Student: The target is polyhydroxyalkanoic acid synthase from Pseudomonadota, possibly just one domain: MSKIHLQRPHALGAAGAREAVQRVADEMREKYGLACDWNGDVLSFSRAGVSGTLAVGESDIVLDAELGMLLSAFRPRIEEQLQKNFDHYFS

The starting binder is a nanobody: EVQLVESGGGLVQPGRSLTLSCAASGFTFRLYTLGWYRQAPGKQRELVAAINSYDTKYADSVKGRFTISRDNAKNSIYLQMNSLRPEDTALYYCARDSASTSDNLIVWGQGTQVTVSS

Modelled complex:
Amino acid sequence: MSKIHLQRPHALGAAGAREAVQRVADEMREKYGLACDWNGDVLSFSRAGVSGTLAVGESDIVLDAELGMLLSAFRPRIEEQLQKNFDHYFS
Amino acid sequence: EVQLVESGGGLVQPGRSLTLSCAASGFTFRLYTLGWYRQAPGKQRELVAAINSYDTKYADSVKGRFTISRDNAKNSIYLQMNSLRPEDTALYYCARDSASTSDNLIVWGQGTQVTVSS
């Protein structure tokens, strides 16, 4: 259980969703030290014990993340917080 | 160069308390999730408690009795074990999460023995 996969619909269009994802990425970088890089419409992110991608589509986003074994013990709380953050930024 | 050194184990009577310590070196301590695992003879190693920058997690069998804590200034984590029971008898290991999710290699300490016996 070392992976998170979340698909989340949105109605922002790809450009709007990319702007929302950039705001989340800026917050995560500032608060948690998460390194983030775009490759096309896919944001790659990483820090010690966490890596993944967030793909921005016209009508959805797809998050895939891998967690280290110890951090995986917190997976349900991490998933819950991710959904709340998406609600906030993609509302 | 990465080292995790446990201390504080011993022989105690049921109902008593112990505090385990783990001193870490050779990595940027504040950036990692760390935890305590234990292994009783003939059993699988199991997570006891984990701590990251934001939160703690406990195995159900130790909730309310054990407390994990972290001191970044001392590069150390601790496990306060209260109301000890014979079933808590095990070799307790300090663990650091992997640096990379691709290899998922946990760093383990040598372990410190806790024996709870009347």
């Amino acid at each position: 259980m070392s992976k998170i996969h979340l698909q989340r619909p949105h109605a922002l269009g790809a450009a709007g969703a990319r702007e929302a994802v950039q705001r989340v990425a800026d917050e995560m970088r500032e608060k948690y030290g998460l390194a983030c890089d775009w490759n096309g419409d896919v944001l790659s992110f990483s820090r010690a014990g966490v890596s993944g991608t967030l793909a921005v589509g016209e009508s959805d986003i797809v998050l895939d993340a891998e967690l280290g074994m110890l951090l995986s013990a917190f997976r349900p709380r991490i998933e819950e917080q991710l959904q709340k953050n998406f609600d906030h930024y993609f509302s | 160069e990465v080292q995790l050194v446990e201390s504080g184990g011993g022989l105690v009577q049921p109902g008593r308390s112990l505090t385990l310590s783990c001193a870490a070196s050779g990595f940027t301590f504040r950036l990692y999730t760390l935890g305590w695992y234990r292994q009783a003879p003939g059993k699988q190693r199991e997570l006891v408690a984990a701590i990251n920058s934001y939160d703690t997690k406990y195995a159900d069998s130790v909730k309310g009795r054990f407390t994990i804590s972290r001191d970044n200034a001392k590069n150390s984590i601790y496990l306060q074990m209260n109301s000890l029971r014979p079933e808590d008898t095990a070799l307790y290991y300090c663990a650091r999460d992997s640096a990379s999710t691709s290899d998922n290699l946990i760093v383990w300490g040598q372990g410190t023995q806790v024996t709870v016996s009347s």

Where do they meet?

Tutor: Numbering runs sequentially along each chain, without an antibody scheme. CDR3 lies against the target's Gly49 to Ser51 and Glu66 to Leu71, CDR2 meets its helical Phe74 and Arg77, and CDR1 reaches its Arg47, Ala48 and Leu70. All structures and outcomes here are computed, not measured.

Student: Binder Lys57 rests on target Phe74, and Arg96 grazes target Leu70. Does p.Lys57Met/p.Arg96Leu hold the target more firmly?

Tutor: No, the predicted hold is about as firm, so the start stays. Met57 adds target Ala73 and Arg77 to its contacts without evident benefit, while Leu96 remains peripheral.

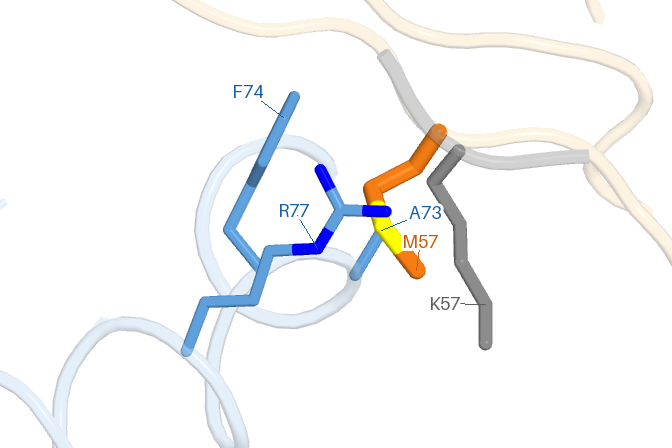
Binder p.Lys57Met, old side chain gray and new orange, with target Ala73, Phe74 and Arg77 in blue. Throughout, dashed lines are the polar contacts of just the one model drawn; the text goes by what most predictions agree on, which may be fewer bonds.

Student: Binder Thr33 touches target Leu70, and Ala99 skims target Ala48 and Gly49. How does p.Thr33Ile/p.Ala99Thr affect affinity?

Tutor: Predicted affinity decreases, and no reliable pose emerges. Isoleucine may crowd target Leu70, though either substitution could be responsible.

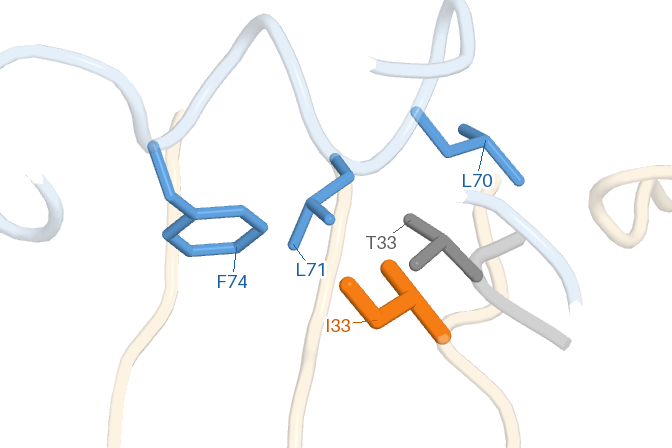
Binder p.Thr33Ile with target Leu70, Leu71 and Phe74.

Student: Binder Asn52 touches target Phe74, Asp97 hydrogen-bonds to the target's Met69 to Leu71 backbone, and Thr101 to target Ser51. Does p.Thr33Val/p.Asn52Leu/p.Asp97Phe/p.Thr101Tyr reduce the hold?

Tutor: Yes, the modelled hold drops sharply, and placement is uncertain. Phenylalanine cannot make aspartate's hydrogen bonds, one plausible cause among four changes.

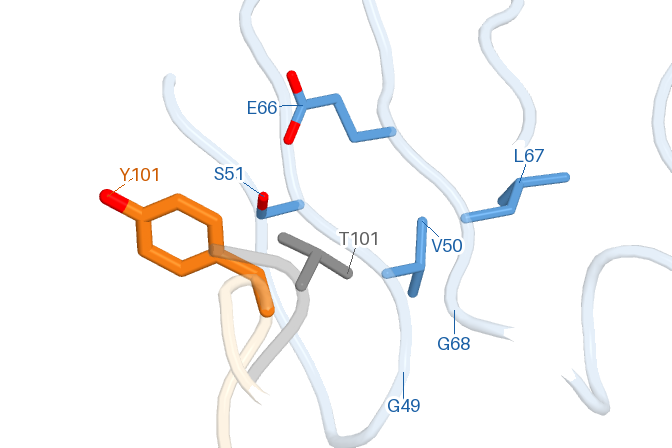
Binder p.Thr101Tyr with target Gly49 to Ser51 and Glu66 to Gly68.

Student: Binder Leu31 hydrogen-bonds through its backbone to target Arg47. Is p.Leu31Lys favourable or unfavourable?

Tutor: Neither; it is predicted to be neutral and is not kept. The bond persists, probably because it needs no particular side chain.

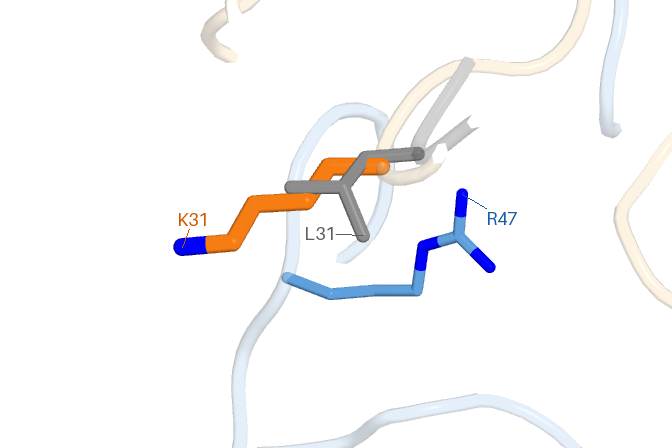
Binder p.Leu31Lys with target Arg47.

Student: Binder Ala99 is peripheral, whereas Thr101 also lies against target Gly49, Val50, Glu66 and Leu67. Is p.Ala99Glu/p.Thr101Val worse than the best design so far?

Tutor: No, their predicted binding is comparable. Glu99 stays peripheral, while Val101 loses target Ser51 and Leu67 but reaches Met1. The Ser51 hydrogen bond seems dispensable.

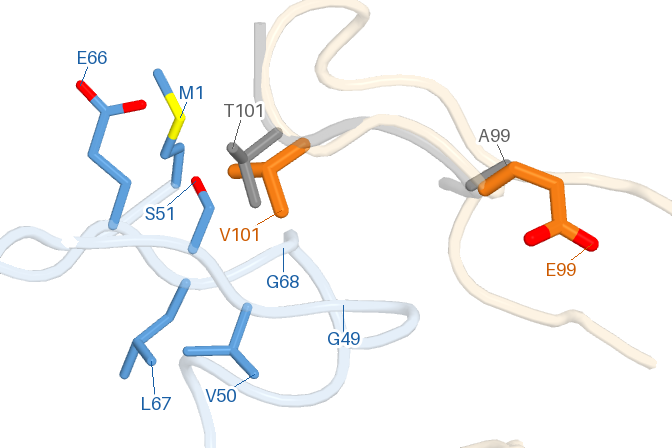
Binder p.Ala99Glu/p.Thr101Val with target Met1, Val50, Ser51 and Glu66.

Student: Binder Thr56's backbone bonds to target Arg77, Ser98 brushes target Gly49 and Gly68, and Asn104, like Asp97, bonds to target Met69's backbone. Does p.Thr56Ala/p.Asp97Thr/p.Ser98Ile/p.Asn104Asp bind more firmly?

Tutor: No, far less firmly in the prediction, with no dependable pose. Threonine may be unable to replace the carboxylate at 97, but that change is not isolated.

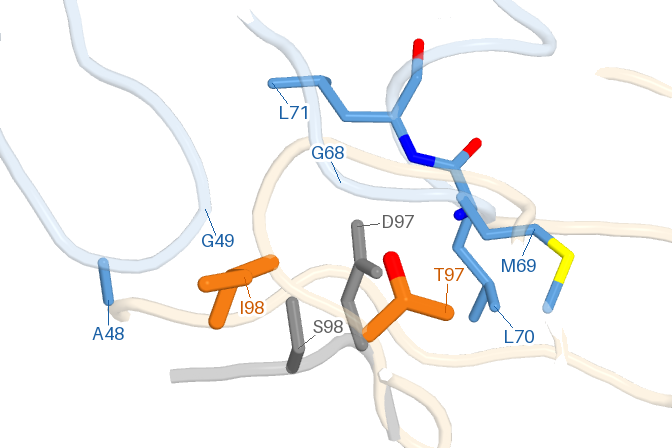
Binder p.Asp97Thr/p.Ser98Ile, laid onto the earlier design's pose, with target Ala48, Gly49 and Gly68 to Leu71.

Student: Binder Tyr32 touches target Ala48, and binder Tyr54 touches the target's own Tyr32. What does p.Tyr32Lys/p.Tyr54Val/p.Asp97Gly/p.Asn104Asp do to affinity?

Tutor: Computed affinity falls greatly, leaving the contacts unresolved. Removing two aromatic rings and the carboxylate at 97 could cost both packing and hydrogen bonds.

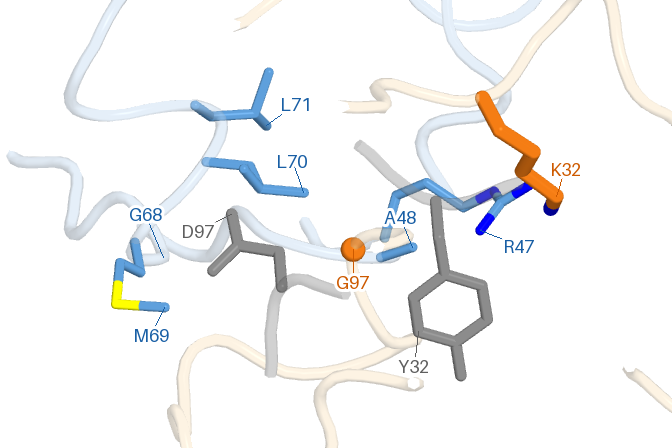
Binder p.Tyr32Lys/p.Asp97Gly with target Arg47, Ala48 and Gly68 to Leu71.

Student: Binder Thr33 sits against target Leu70, and Asp55 forms a salt bridge with target Arg77. Does p.Thr33Phe/p.Asp55Tyr weaken the hold?

Tutor: Yes, the expected hold is much weaker, without a trustworthy pose. Crowding at 33, loss of the salt bridge, or both could explain it.

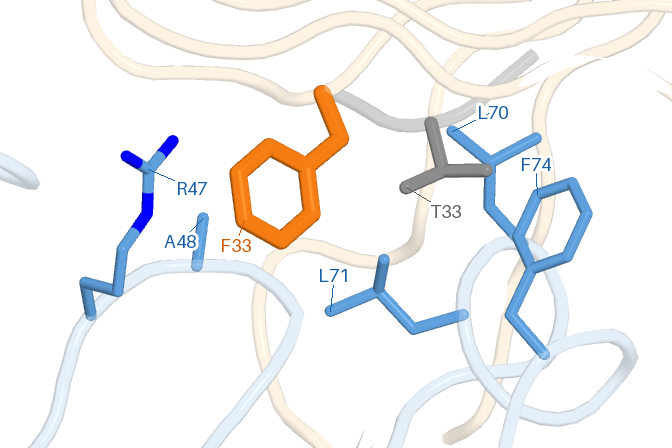
Binder p.Thr33Phe with target Arg47, Ala48, Leu70, Leu71 and Phe74.

Student: Binder Asp97 and Asn104 both bond to the target's backbone. Is p.Asp97Thr/p.Asn104Phe favourable?

Tutor: It is predicted to be strongly unfavourable. The binder finds no convincing placement, suggesting that at least one of these polar side chains matters.

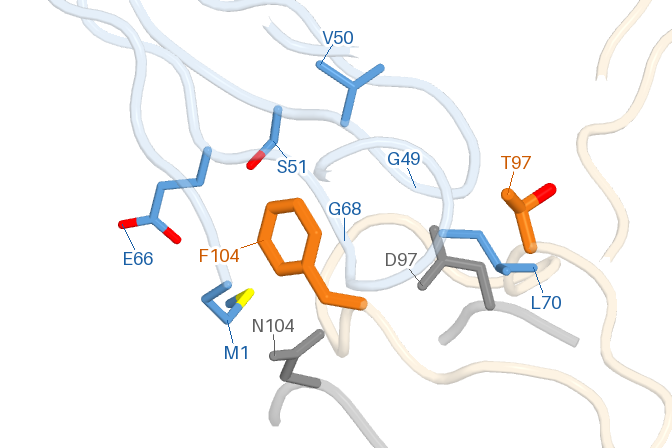
Binder p.Asp97Thr/p.Asn104Phe with target Met1, Gly49, Gly68 and Leu70.

Student: Binder Lys57 still rests on target Phe74. Is p.Lys57Tyr worse than the start?

Tutor: No, predicted binding is better, making this the best design so far. Tyr57 contacts target Ala73 and Phe74, and binder Ser98 gains a backbone-to-backbone bond with target Gly49. The ring may suit this nonpolar patch, although methionine reaches it too, so contact alone does not explain the gain.

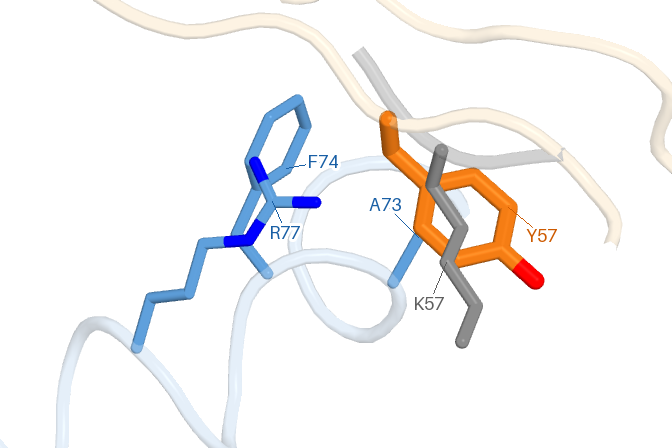
Binder p.Lys57Tyr with target Ala73, Phe74 and Arg77.

Student: With Tyr57 carried forward and Ser98 bonded to target Gly49, does p.Ser98Gly give a firmer hold?

Tutor: No, the modelled hold is similar, so serine stays. Gly98 only grazes target Gly49, while binder Ala95 picks up target Leu70. That backbone bond appears inessential.

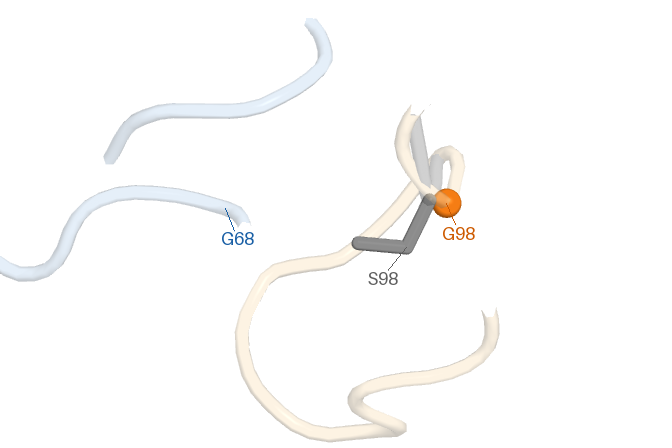
Binder p.Ser98Gly with target Gly68.

Student: Binder Asp97 bonds to the target's Met69 to Leu71 backbone, and Ala99 skims its Arg47 to Gly49. How does p.Asp97Glu/p.Ala99Asp affect affinity?

Tutor: Predicted affinity increases, and both substitutions are kept. Glu97 preserves those bonds and adds target Gly49, Asp99 remains marginal, and binder Tyr54 bonds to target Lys31's backbone. A longer acid may fit better while still accepting bonds from backbone amides, but neither substitution earns the credit alone.

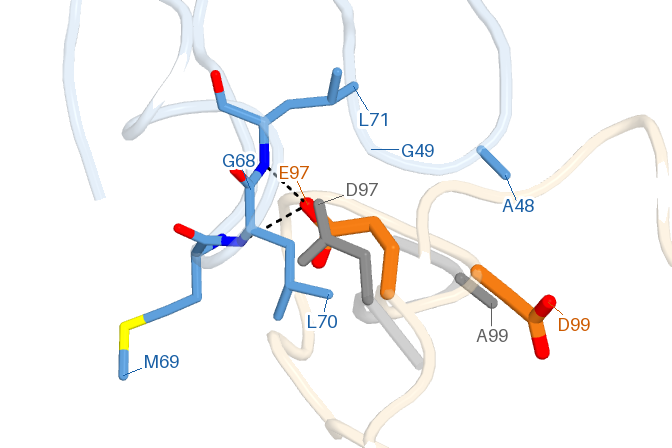
Binder p.Asp97Glu/p.Ala99Asp with target Ala48, Gly49 and Gly68 to Leu71.

Student: Binder Thr33 now touches target Leu70 and Leu71. Does p.Thr33Arg reduce the hold?

Tutor: Yes, severely in the prediction, with no reliable pose. A long, charged side chain probably fits poorly against these leucines, consistent with the setbacks in every other variant replacing Thr33.

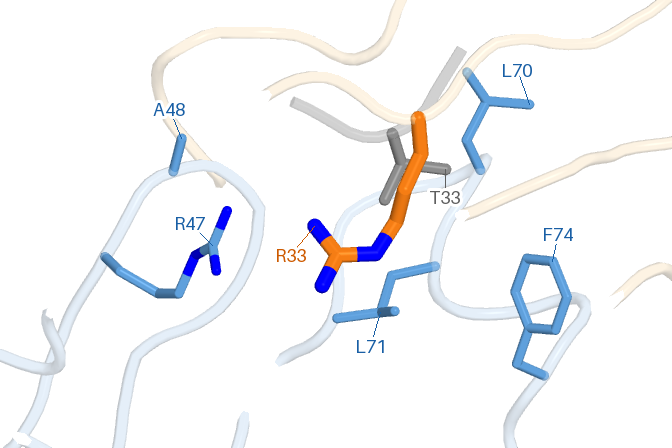
Binder p.Thr33Arg with target Arg47, Ala48, Leu70, Leu71 and Phe74.

Student: Binder Leu31 bonds to target Arg47, Tyr54 and Glu97 bond to the target's backbone, and Ile106 touches target Met69 and Leu70. Is p.Leu31Trp/p.Tyr54Gln/p.Glu97Asn/p.Ile106Leu favourable?

Tutor: It is computed to be highly unfavourable. Trp31 trades its bond for contact with target Gly33, Gln54 barely reaches the target, and Leu106 keeps isoleucine's partners. Asn97 bonds to target Ala48's backbone instead of Met69 to Leu71. The lost bonds probably contribute.

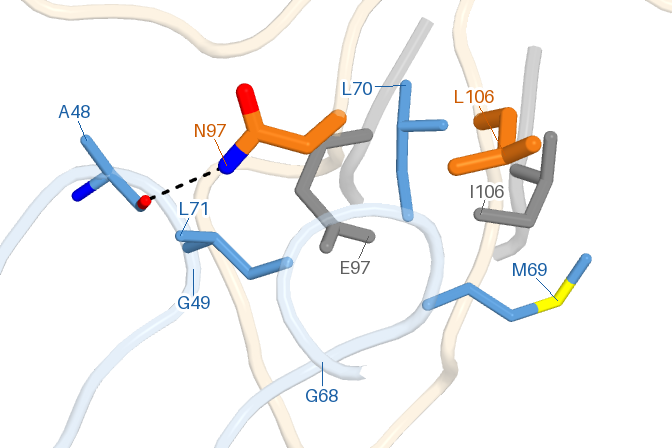
Binder p.Glu97Asn/p.Ile106Leu with target Ala48, Gly49 and Gly68 to Leu71.

Student: Binder Thr101 bonds to target Ser51, and Ile106 rests on target Met69 and Leu70. Is p.Thr101Val/p.Ile106Leu worse than the best design so far?

Tutor: No, predicted binding is comparable, and the pair is not kept. The Ser51 bond goes, but both positions retain their packing, presumably because their sizes change little.

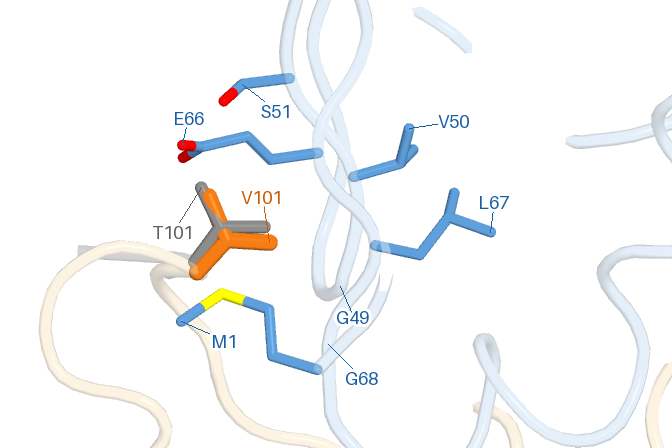
Binder p.Thr101Val with target Gly49 to Ser51 and Glu66 to Gly68.

Student: Binder Asn52 touches target Phe74, Ser53 has no steady partner, and Ser98 and Thr101 bond to target Gly49 and Ser51 respectively. Does p.Asn52Phe/p.Ser53Asp/p.Ser98Ala/p.Thr101Val bind more firmly?

Tutor: Yes, it is predicted to, and all four carry forward. Phe52 contacts target Tyr32, Arg47, Leu71 and Phe74, Val101 adds target Met1, and Asp53 and Ala98 make only glancing contact. Both bonds disappear, as do binder Tyr54's contacts. The new ring may fill a largely hydrophobic recess, though its effect is not isolated.

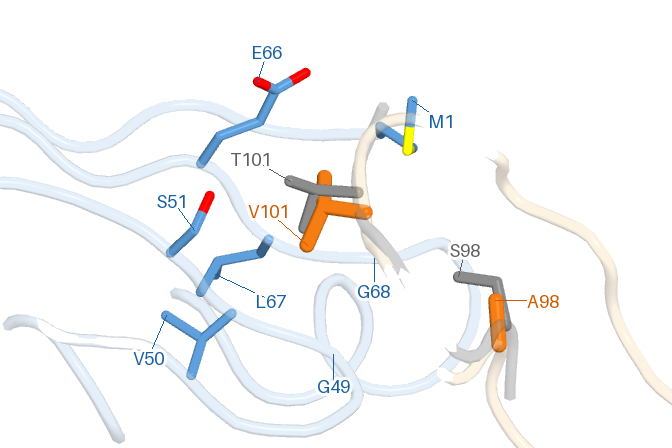
Binder p.Ser98Ala/p.Thr101Val with target Met1, Gly49 to Ser51 and Glu66 to Gly68.

Student: Binder Tyr57 lies against target Ala73 and Phe74. How does p.Tyr57Lys affect affinity?

Tutor: There is no discernible predicted effect, so tyrosine stays. Lys57 touches the same pair. Tyrosine's earlier advantage may depend on the surrounding residues.

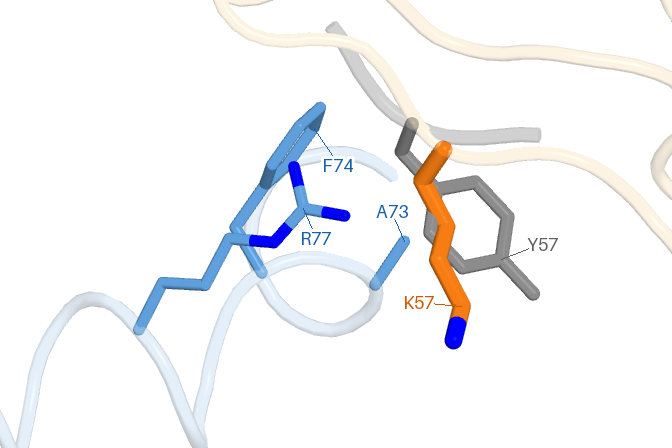
Binder p.Tyr57Lys with target Ala73, Phe74 and Arg77.

Student: Which design is best overall?

Tutor: The one carrying p.Asn52Phe/p.Ser53Asp/p.Lys57Tyr/p.Asp97Glu/p.Ser98Ala/p.Ala99Asp/p.Thr101Val. It is predicted to bind far better than the start, with moderate confidence in its interface: EVQLVESGGGLVQPGRSLTLSCAASGFTFRLYTLGWYRQAPGKQRELVAAIFDYDTYYADSVKGRFTISRDNAKNSIYLQMNSLRPEDTALYYCAREADSVSDNLIVWGQGTQVTVSS

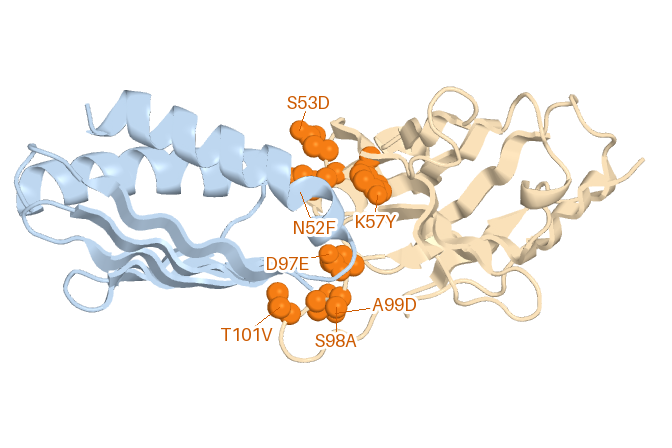
The whole final complex, target pale blue and binder pale orange, with side chains that differ from the start as orange spheres.

Student: What does this target want from a binder?

Tutor: The predictions favour an acid at binder position 97, facing the target's Met69 to Leu71 backbone, and a small threonine at 33 against target Leu70. Around target Phe74, they favour a combination including aromatic Phe52, with Asp55 still paired to target Arg77. Tyrosine at 57 helps in some contexts, while 101 accepts threonine or valine, and 106 isoleucine or leucine.

They argue against bulk or charge at 33 and against losing the acid at 97, although every variant lacking that acid also carries other substitutions.